A small binder at this site had to cover the short nonpolar side chains of a helical surface while accommodating the arginines and acidic residues around them, which are costly to bury without a partner. The target was a bacterial isochorismatase-like domain-containing protein, and the binder had 74 residues. All structures and binding effects described here were predicted by computation, not measured.

Target sequence: MNFGVDKVRAAVVAIDLHRGHLDMEVATMPAAPDVAARVVATNRRLFDWCRSQAIPVVHLVTHYRDVEEIRVNAFWRTRAEDPNNPRKNVLKHNLTGMPGCTIMPGLHDAARDWVVDTKKRYNCFTATDLDFLLRSHGINTLIVTGVNTNSCVLSTVTAACSLDYAVLVPSDCVDTMDAPALHDAALLCIRTAFGFVMTSDEVMALAELTT

Starting binder: RKLPTNLTKDELRAAIAAASAAVEREVDADLVVIFKIEDDGDVEMYVAAAADDVGMTDDELRDRIFEILEERYG

Computed backbone of the complex, before any changes:
């Protein structure tokens, strides 16, 4: 499977695998704990394999300098003011100096991985240098992982497709703090129009990625 | 689960890491351990192996970590 490119030059785009979602002692916007354990485990396994194949790992970390970077979003203000909303803590999420901004233990190789920590919104390309970073290193194919399947992952996949990247989504390396049906619906949207959905085992079996 | 110990939270975090490493050696696989230490000292723990088929379920891996903690600090 050639994904529509002559020679696959892949990178992992690992979205928001940080303590703000995945560390139950710290998270302002937590996934369910069993989801967190599984998604960290599958991503660790995939990242180790990718690095062994000289496939770079790019970590996307949501980080806000101050609350105004959050509050300027009109919709998010309404959610912060609703005590029954599951995202009611959005104004506290991943502010500078908070432990939620740290990538989960075991996922980051500081010597080999890239970090883009200027992500402010769902789409990892919005107002970041991600596209420049990827293109300047000849990347044409993205292996998109992380959380949440139905928001940051989905919006990044749609943007990547519109920027003419080939997109692979390892279905067991994405998940959501939201309802499981939204995870399934997002994967259906992705495989219908935006990219290739497969398991991490299927990704690691692709001859196009093996060096 | 409530551990029979007078450890501080930081000492307990270190103990969990050491016990997890011991189980990693037993099953020859990396583990992901997500836990929460409650104010009363109770520990909730969730475990997943970062490998195919390690011969134990996630719950069995968690229980094995607790066994080691009790042996060392009980």
């Amino acid at each position: 499977m050639n994904f529509g490119v002559d020679k696959v030059r892949a990178a992992v785009v690992a979205i928001d695998l940080h303590r703000g979602h995945l560390d139950m002692e710290v998270a302002t916007m937590p996934a369910a704990p069993d989801v967190a354990a599984r998604v960290v485990a599958t991503n660790r396994r995939l990242f180790d394999w990718c690095r062994s194949q000289a496939i770079p790992v790019v970590h996307l970390v949501t980080h806000y300098r101050d609350v105004e970077e959050i509050r300027v979003n009109a919709f998010w203000r309404t959610r912060a003011e609703d005590p029954n909303n599951p995202r009611k803590n959005v104004l506290k999420h991943n502010l500078t100096g908070m432990p939620g901004c740290t990538i989960m233990p075991g996922l980051h190789d500081a010597a080999r991985d890239w970090v883009v920590d200027t992500k402010k919104r769902y789409n990892c390309f919005t107002a970041t240098d991600l596209d420049f970073l990827l293109r300047s290193h000849g990347i044409n194919t993205l292996i998109v992982t992380g959380v949440n399947t139905n928001s940051c992952v989905l919006s990044t996949v749609t943007a990547a497709c519109s920027l003419d990247y080939a997109v692979l989504v390892p279905s067991d390396c994405v998940d959501t703090m939201d309802a499981p049906a939204l995870h399934d619906a997002a994967l259906l949207c992705i495989r219908t129009a935006f990219g290739f959905v497969m398991t991490s085992d299927e990704v690691m079996a692709l001859a196009e990625l093996t060096t | 689960r409530k551990l029979p110990t007078n450890l501080t939270k930081d000492e307990l975090r270190a103990a969990i890491a050491a016990a997890s490493a011991a189980v990693e050696r037993e099953v020859d696989a990396d583990l992901v351990v997500i836990f929460k230490i409650e104010d009363d000292g109770d520990v909730e723990m969730y475990v997943a192996a970062a490998a195919d088929d390690v011969g134990m379920t996630d719950d069995e891996l968690r229980d094995r970590i607790f066994e080691i903690l009790e042996e060392r600090y009980g």

Each step was compared with the parent sequence, meaning the best design up to that point. Residues belong to the binder unless marked as the target's.

## Step 1: F35N

F35, in the first strand, rested against target E25. The predicted effect of F35N was strongly negative, and the parent sequence was kept. No reliable complex emerged; asparagine may have offered too little nonpolar surface or suited the strand poorly.

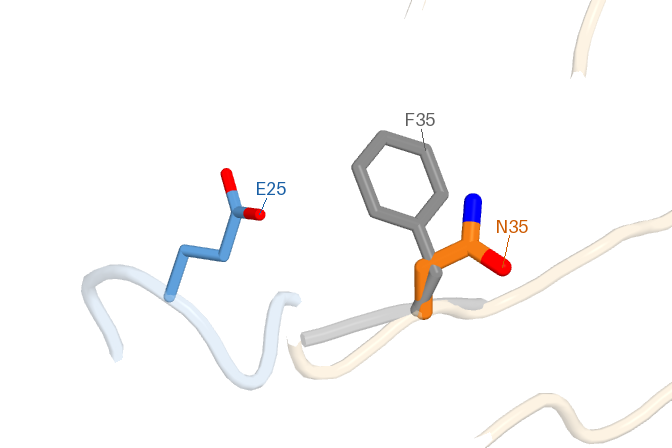
F35N near target E25, with the old side chain in gray, the new one in orange and target residues in blue. The close-ups each come from a single predicted structure, whose polar contacts are dashed; the text counts only contacts that most of the models share.

## Step 2: F35R

F35R exchanged the same ring beside target E25 for a positive charge. The variant was predicted to bind more weakly and was dropped. Its placement was uncertain, suggesting that a possible charge pair could not substitute for a nonpolar residue.

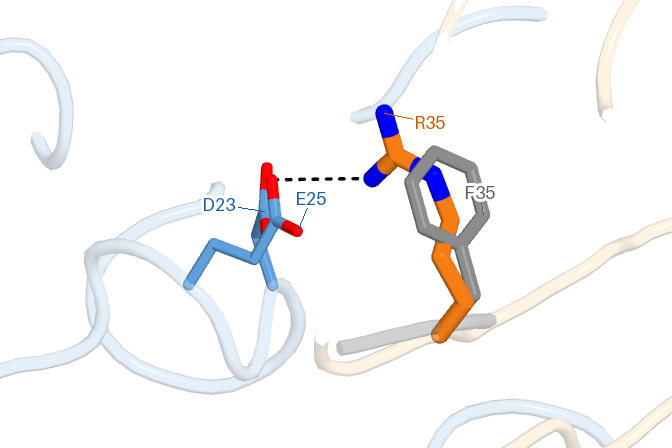
F35R with target D23 and E25.

## Step 3: R13L

R13, in the first helix, formed a salt bridge with target E25. R13L was computed to be highly unfavorable and was discarded. The binder had no dependable position, probably because leucine could not pair with the carboxylate.

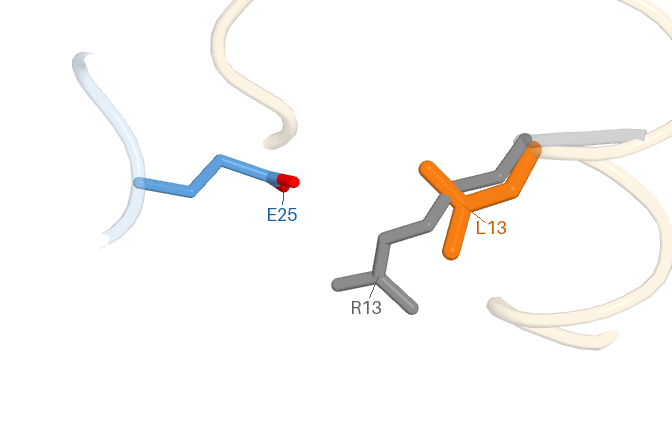
R13L near target E25, overlaid on the parent's pose.

## Step 4: I37D/Y46Q

I37 in the first strand grazed target E25, while Y46 in the second lay against target P33 and D34. I37D/Y46Q was predicted to bind far more weakly and was set aside. No clear arrangement was found. Repulsion from target E25 or loss of the aromatic ring could have been responsible.

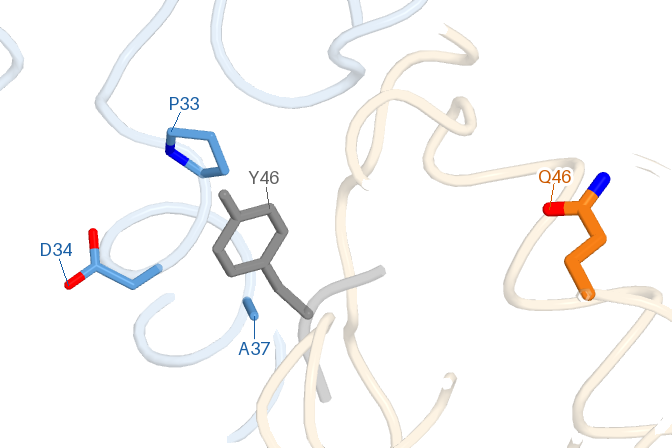
Y46Q with target P33, D34 and A37, overlaid on the parent's pose.

## Step 5: A48Y

A48, in the second strand, sat against target A37. For A48Y the predicted effect was negative, leaving the parent sequence unchanged. The complex was poorly defined, plausibly because a tyrosine could not fit where two methyl groups had met.

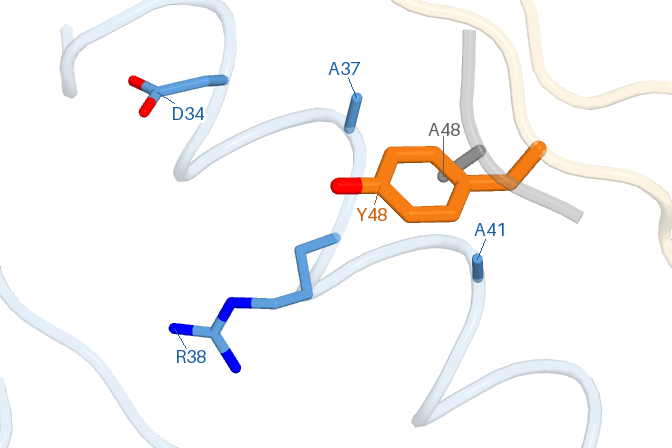
A48Y with target D34, A37, R38 and A41.

## Step 6: F35I

F35I put a branched aliphatic side chain in place of the ring contacting target E25. It was computed to be favorable and became the parent sequence. I35 only brushed target M24 and E25, and the salt bridge from D52 to target R45 disappeared. These contacts did not explain the gain, although isoleucine's preference for strands may have helped.

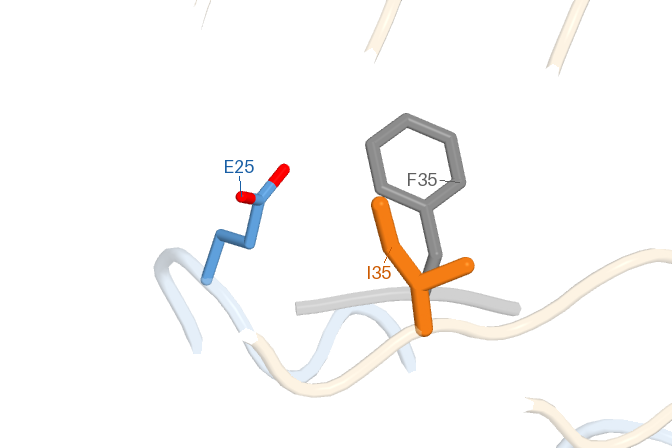
F35I beside target E25.

## Step 7: I34A

I34, in the first strand, nestled among target M24, P33, A36 and A37. I34A had a large negative predicted effect and was not retained. The binder could not be placed reliably, probably because alanine left this nonpolar patch unfilled.

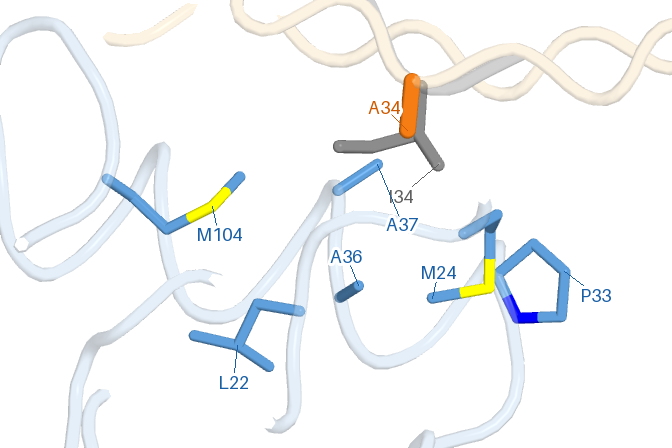
I34A with target L22, M24, P33, A36, A37 and M104, overlaid on the parent's pose.

## Step 8: R25A/D30P

R25 in the first helix had no persistent target contact. Loop residue D30 lay against target R44 and formed a salt bridge with it, but was also near the like charge of target D48. R25A/D30P was predicted to bind more tightly, and both replacements were carried forward. A25 remained out of steady contact, while P30 still leaned on target R44. Relief of repulsion or a stiffer loop may have outweighed the lost bridge, but neither replacement was tested alone.

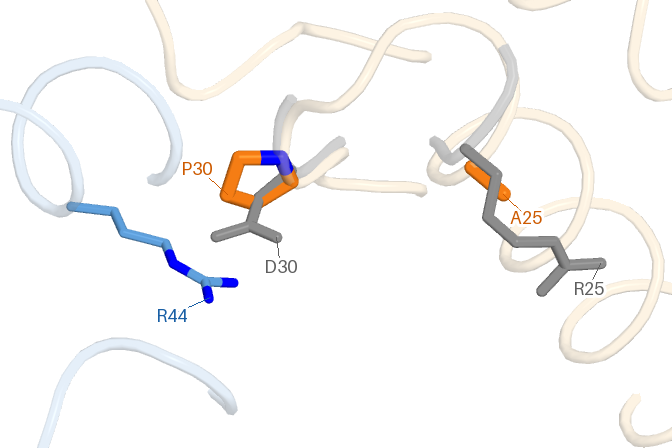
R25A/D30P, with target R44 drawn.

## Step 9: Y46T

Y46 covered target P33 and D34 from the second strand. Y46T was computed to be very unfavorable and was dropped. No trustworthy complex resulted. As in step 4, the ring was gone, suggesting that its broad face against the target proline mattered.

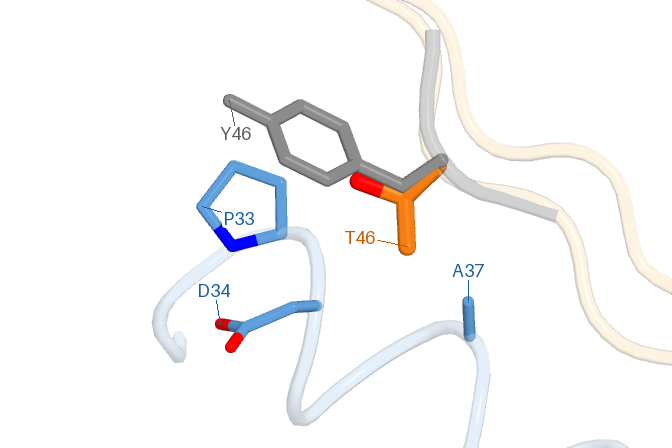
Y46T with target P33, D34 and A37, overlaid on the parent's pose.

## Step 10: I34F

I34F enlarged the side chain lying among target M24, P33, A36 and A37. Predicted binding was weaker, so isoleucine stayed. F34 kept target A36 and A37 and reached target V40 and M104, but lost target M24 and P33. Shape apparently mattered more than added nonpolar bulk.

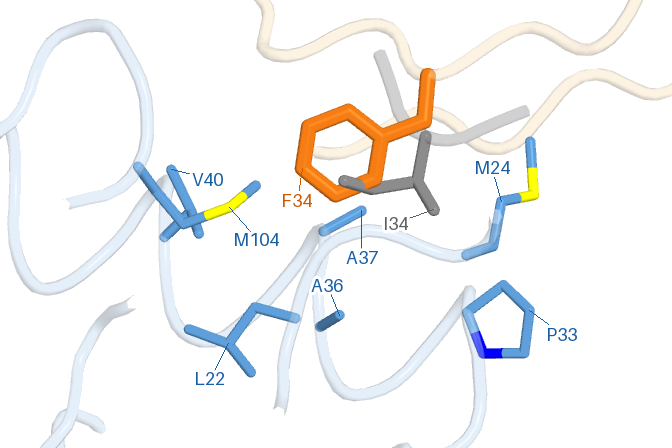
F34 replacing I34 among target L22, M24, P33, A36, A37, V40 and M104.

## Step 11: I35P

I35 made only glancing contact with target M24 and E25. The predicted effect of I35P was strongly negative, and it was discarded. The binding arrangement became uncertain. Proline lacks a backbone amide hydrogen and probably disturbed the strand, consistent with this position serving the fold.

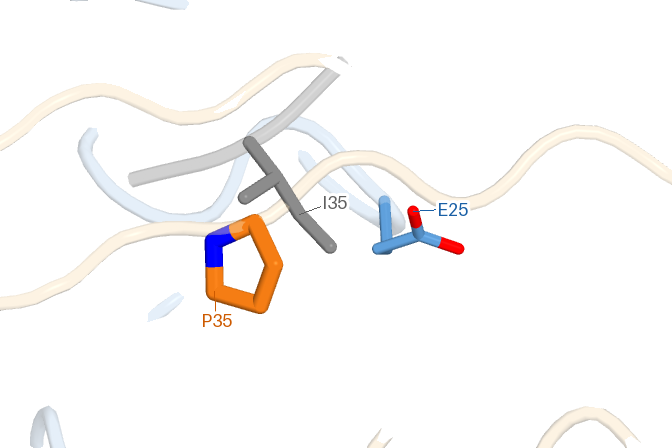
I35P beside target E25.

## Step 12: A49T

A49, in the second strand, lightly contacted target R38 and A41. The A49T variant was predicted to bind much more weakly and was not kept. It had no well-defined placement. The sparse contacts offered little explanation, though a branched side chain may have been too bulky here.

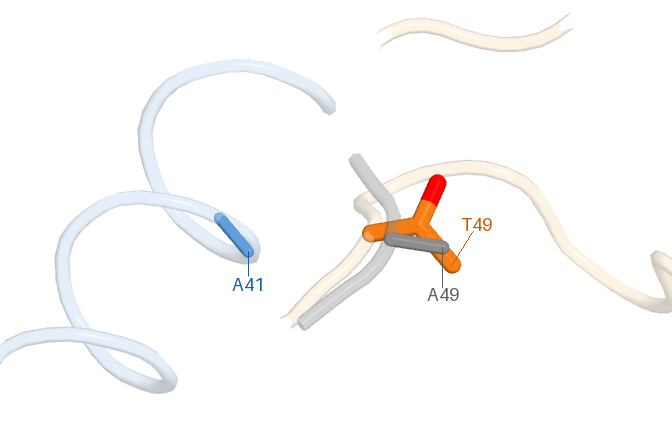
A49T near target A41, overlaid on the parent's pose.

## Step 13: K36L/A51E

K36 in the first strand had no lasting target contact, and loop residue A51 skimmed target R45. Together, K36L/A51E was computed to be highly unfavorable, and the parent sequence stood. Despite the chance of a new charge pair, no convincing complex formed. The contacts did not reveal which replacement was responsible.

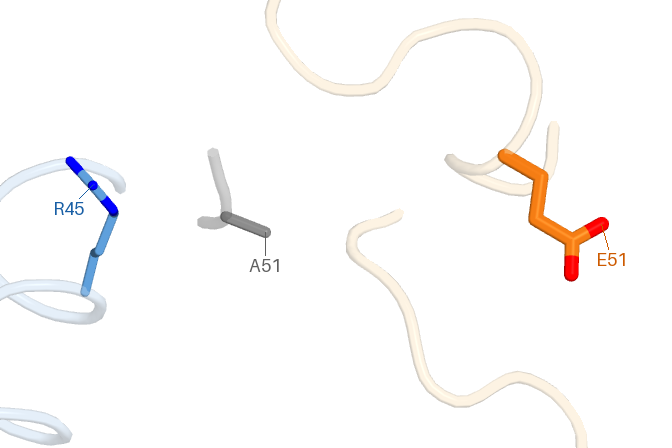
A51E near target R45, overlaid on the parent's pose.

## Step 14: P30R/V32W

P30 rested on target R44, and V32 in the first strand met target A37, V40 and A41. P30R/V32W had a large negative predicted effect and was rejected. The binder's position was unresolved. Arginine could have repelled target R44, or tryptophan could have crowded the helix; the two effects were not separated.

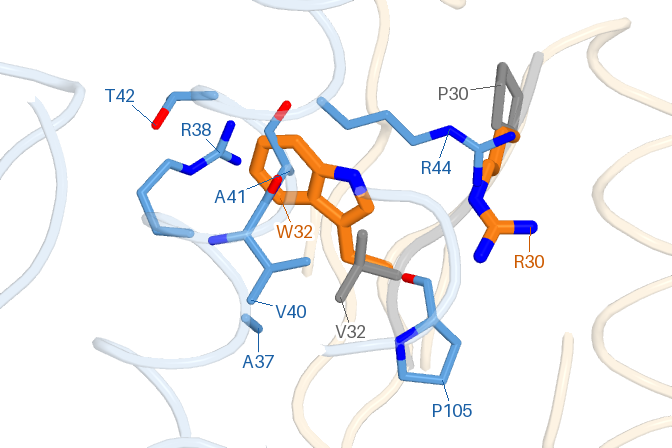
P30R/V32W with target A37, R38, V40, A41, T42, R44 and P105, overlaid on the parent's pose.

## Step 15: I34Q/I37M

I34 occupied the patch formed by target M24, P33, A36 and A37, and I37 just reached target E25. I34Q/I37M was predicted to bind more weakly and was set aside. Q34 hydrogen-bonded to the backbone of target L22 but kept only target A36 and A37 as packing partners. M37 made no steady contact, and D58 lost its salt bridge to target R38. The new hydrogen bond apparently did not offset these losses, which could have stemmed from either replacement.

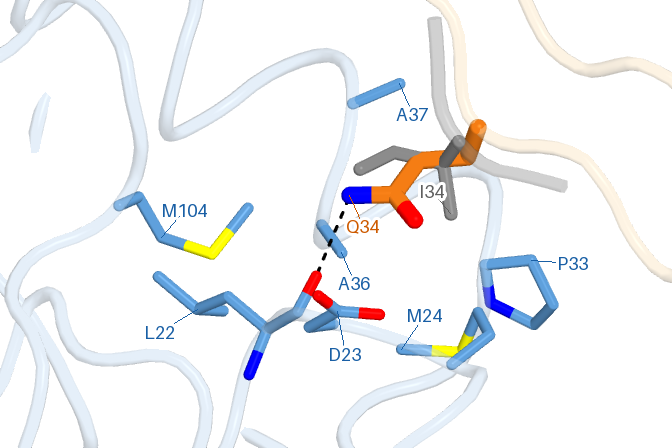
I34Q with target L22, D23, M24, P33, A36, A37 and M104.

## Step 16: I34P

I34P placed a backbone-bound ring at the position contacting target M24, P33, A36 and A37. This was computed to be very unfavorable, so I34 remained. No reliable complex was obtained; proline probably both distorted the strand and underfilled the patch.

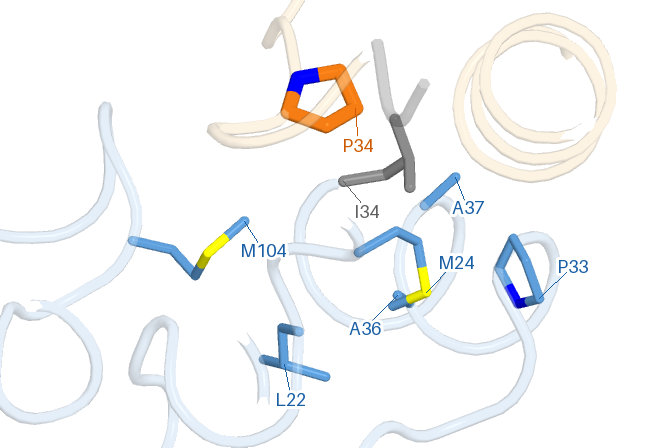
I34P with target L22, M24, P33, A36, A37 and M104, overlaid on the parent's pose.

## Step 17: V32G

V32G removed the side chain that pressed against target A37, V40 and A41. The variant was predicted to bind far more tightly and was adopted. G32 scarcely contacted those residues, but E24 gained a salt bridge to target R44, L31 gained a backbone hydrogen bond to the same arginine, and P30 reached target R45. Packing of Y46 on target D34 and of A50 on target R44 was lost. Valine may have acted as a spacer whose removal let the binder settle differently against the helix.

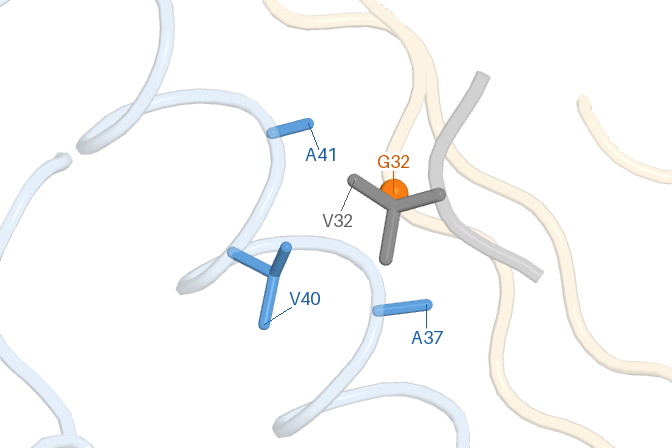
V32G facing target A37, V40 and A41.

## The resulting design and the site's preferences

The best design carried R25A/D30P/V32G/F35I. It was predicted to bind far more tightly than the starting binder, with a confidently modelled interface.

Final binder: RKLPTNLTKDELRAAIAAASAAVEAEVDAPLGVIIKIEDDGDVEMYVAAAADDVGMTDDELRDRIFEILEERYG

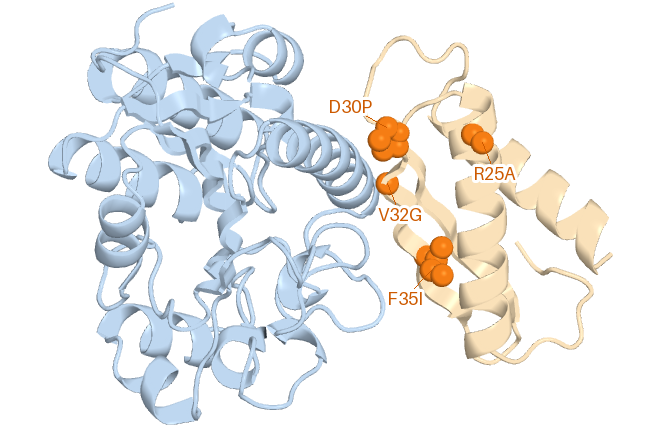
The whole final complex, with the target in pale blue, the binder in pale orange and side chains differing from the start as orange spheres.

The predictions favored a close fit of the binder's strands against the target helix, with glycine at 32 and alanine at 48 and 49. I34 on target M24, A36 and A37 outperformed every alternative tried, and the ring of Y46 on target P33 appeared important. Position 35 favored isoleucine despite making little contact, and proline suited the loop at 30, although it was introduced only alongside R25A.

Polar contacts surrounded this core. R13 paired with target E25, E24 with target R44, and D52 and D58 with target R38, while the backbones of L31, I37 and A49 hydrogen-bonded to target R44, E25 and R38, respectively. Of the salt bridges, only that of R13 was probed directly. The predictions argued against removing that charge, adding bulk at 48, 49 and probably 32, shrinking 34 or 46, and placing polar residues or proline at 34 or 35.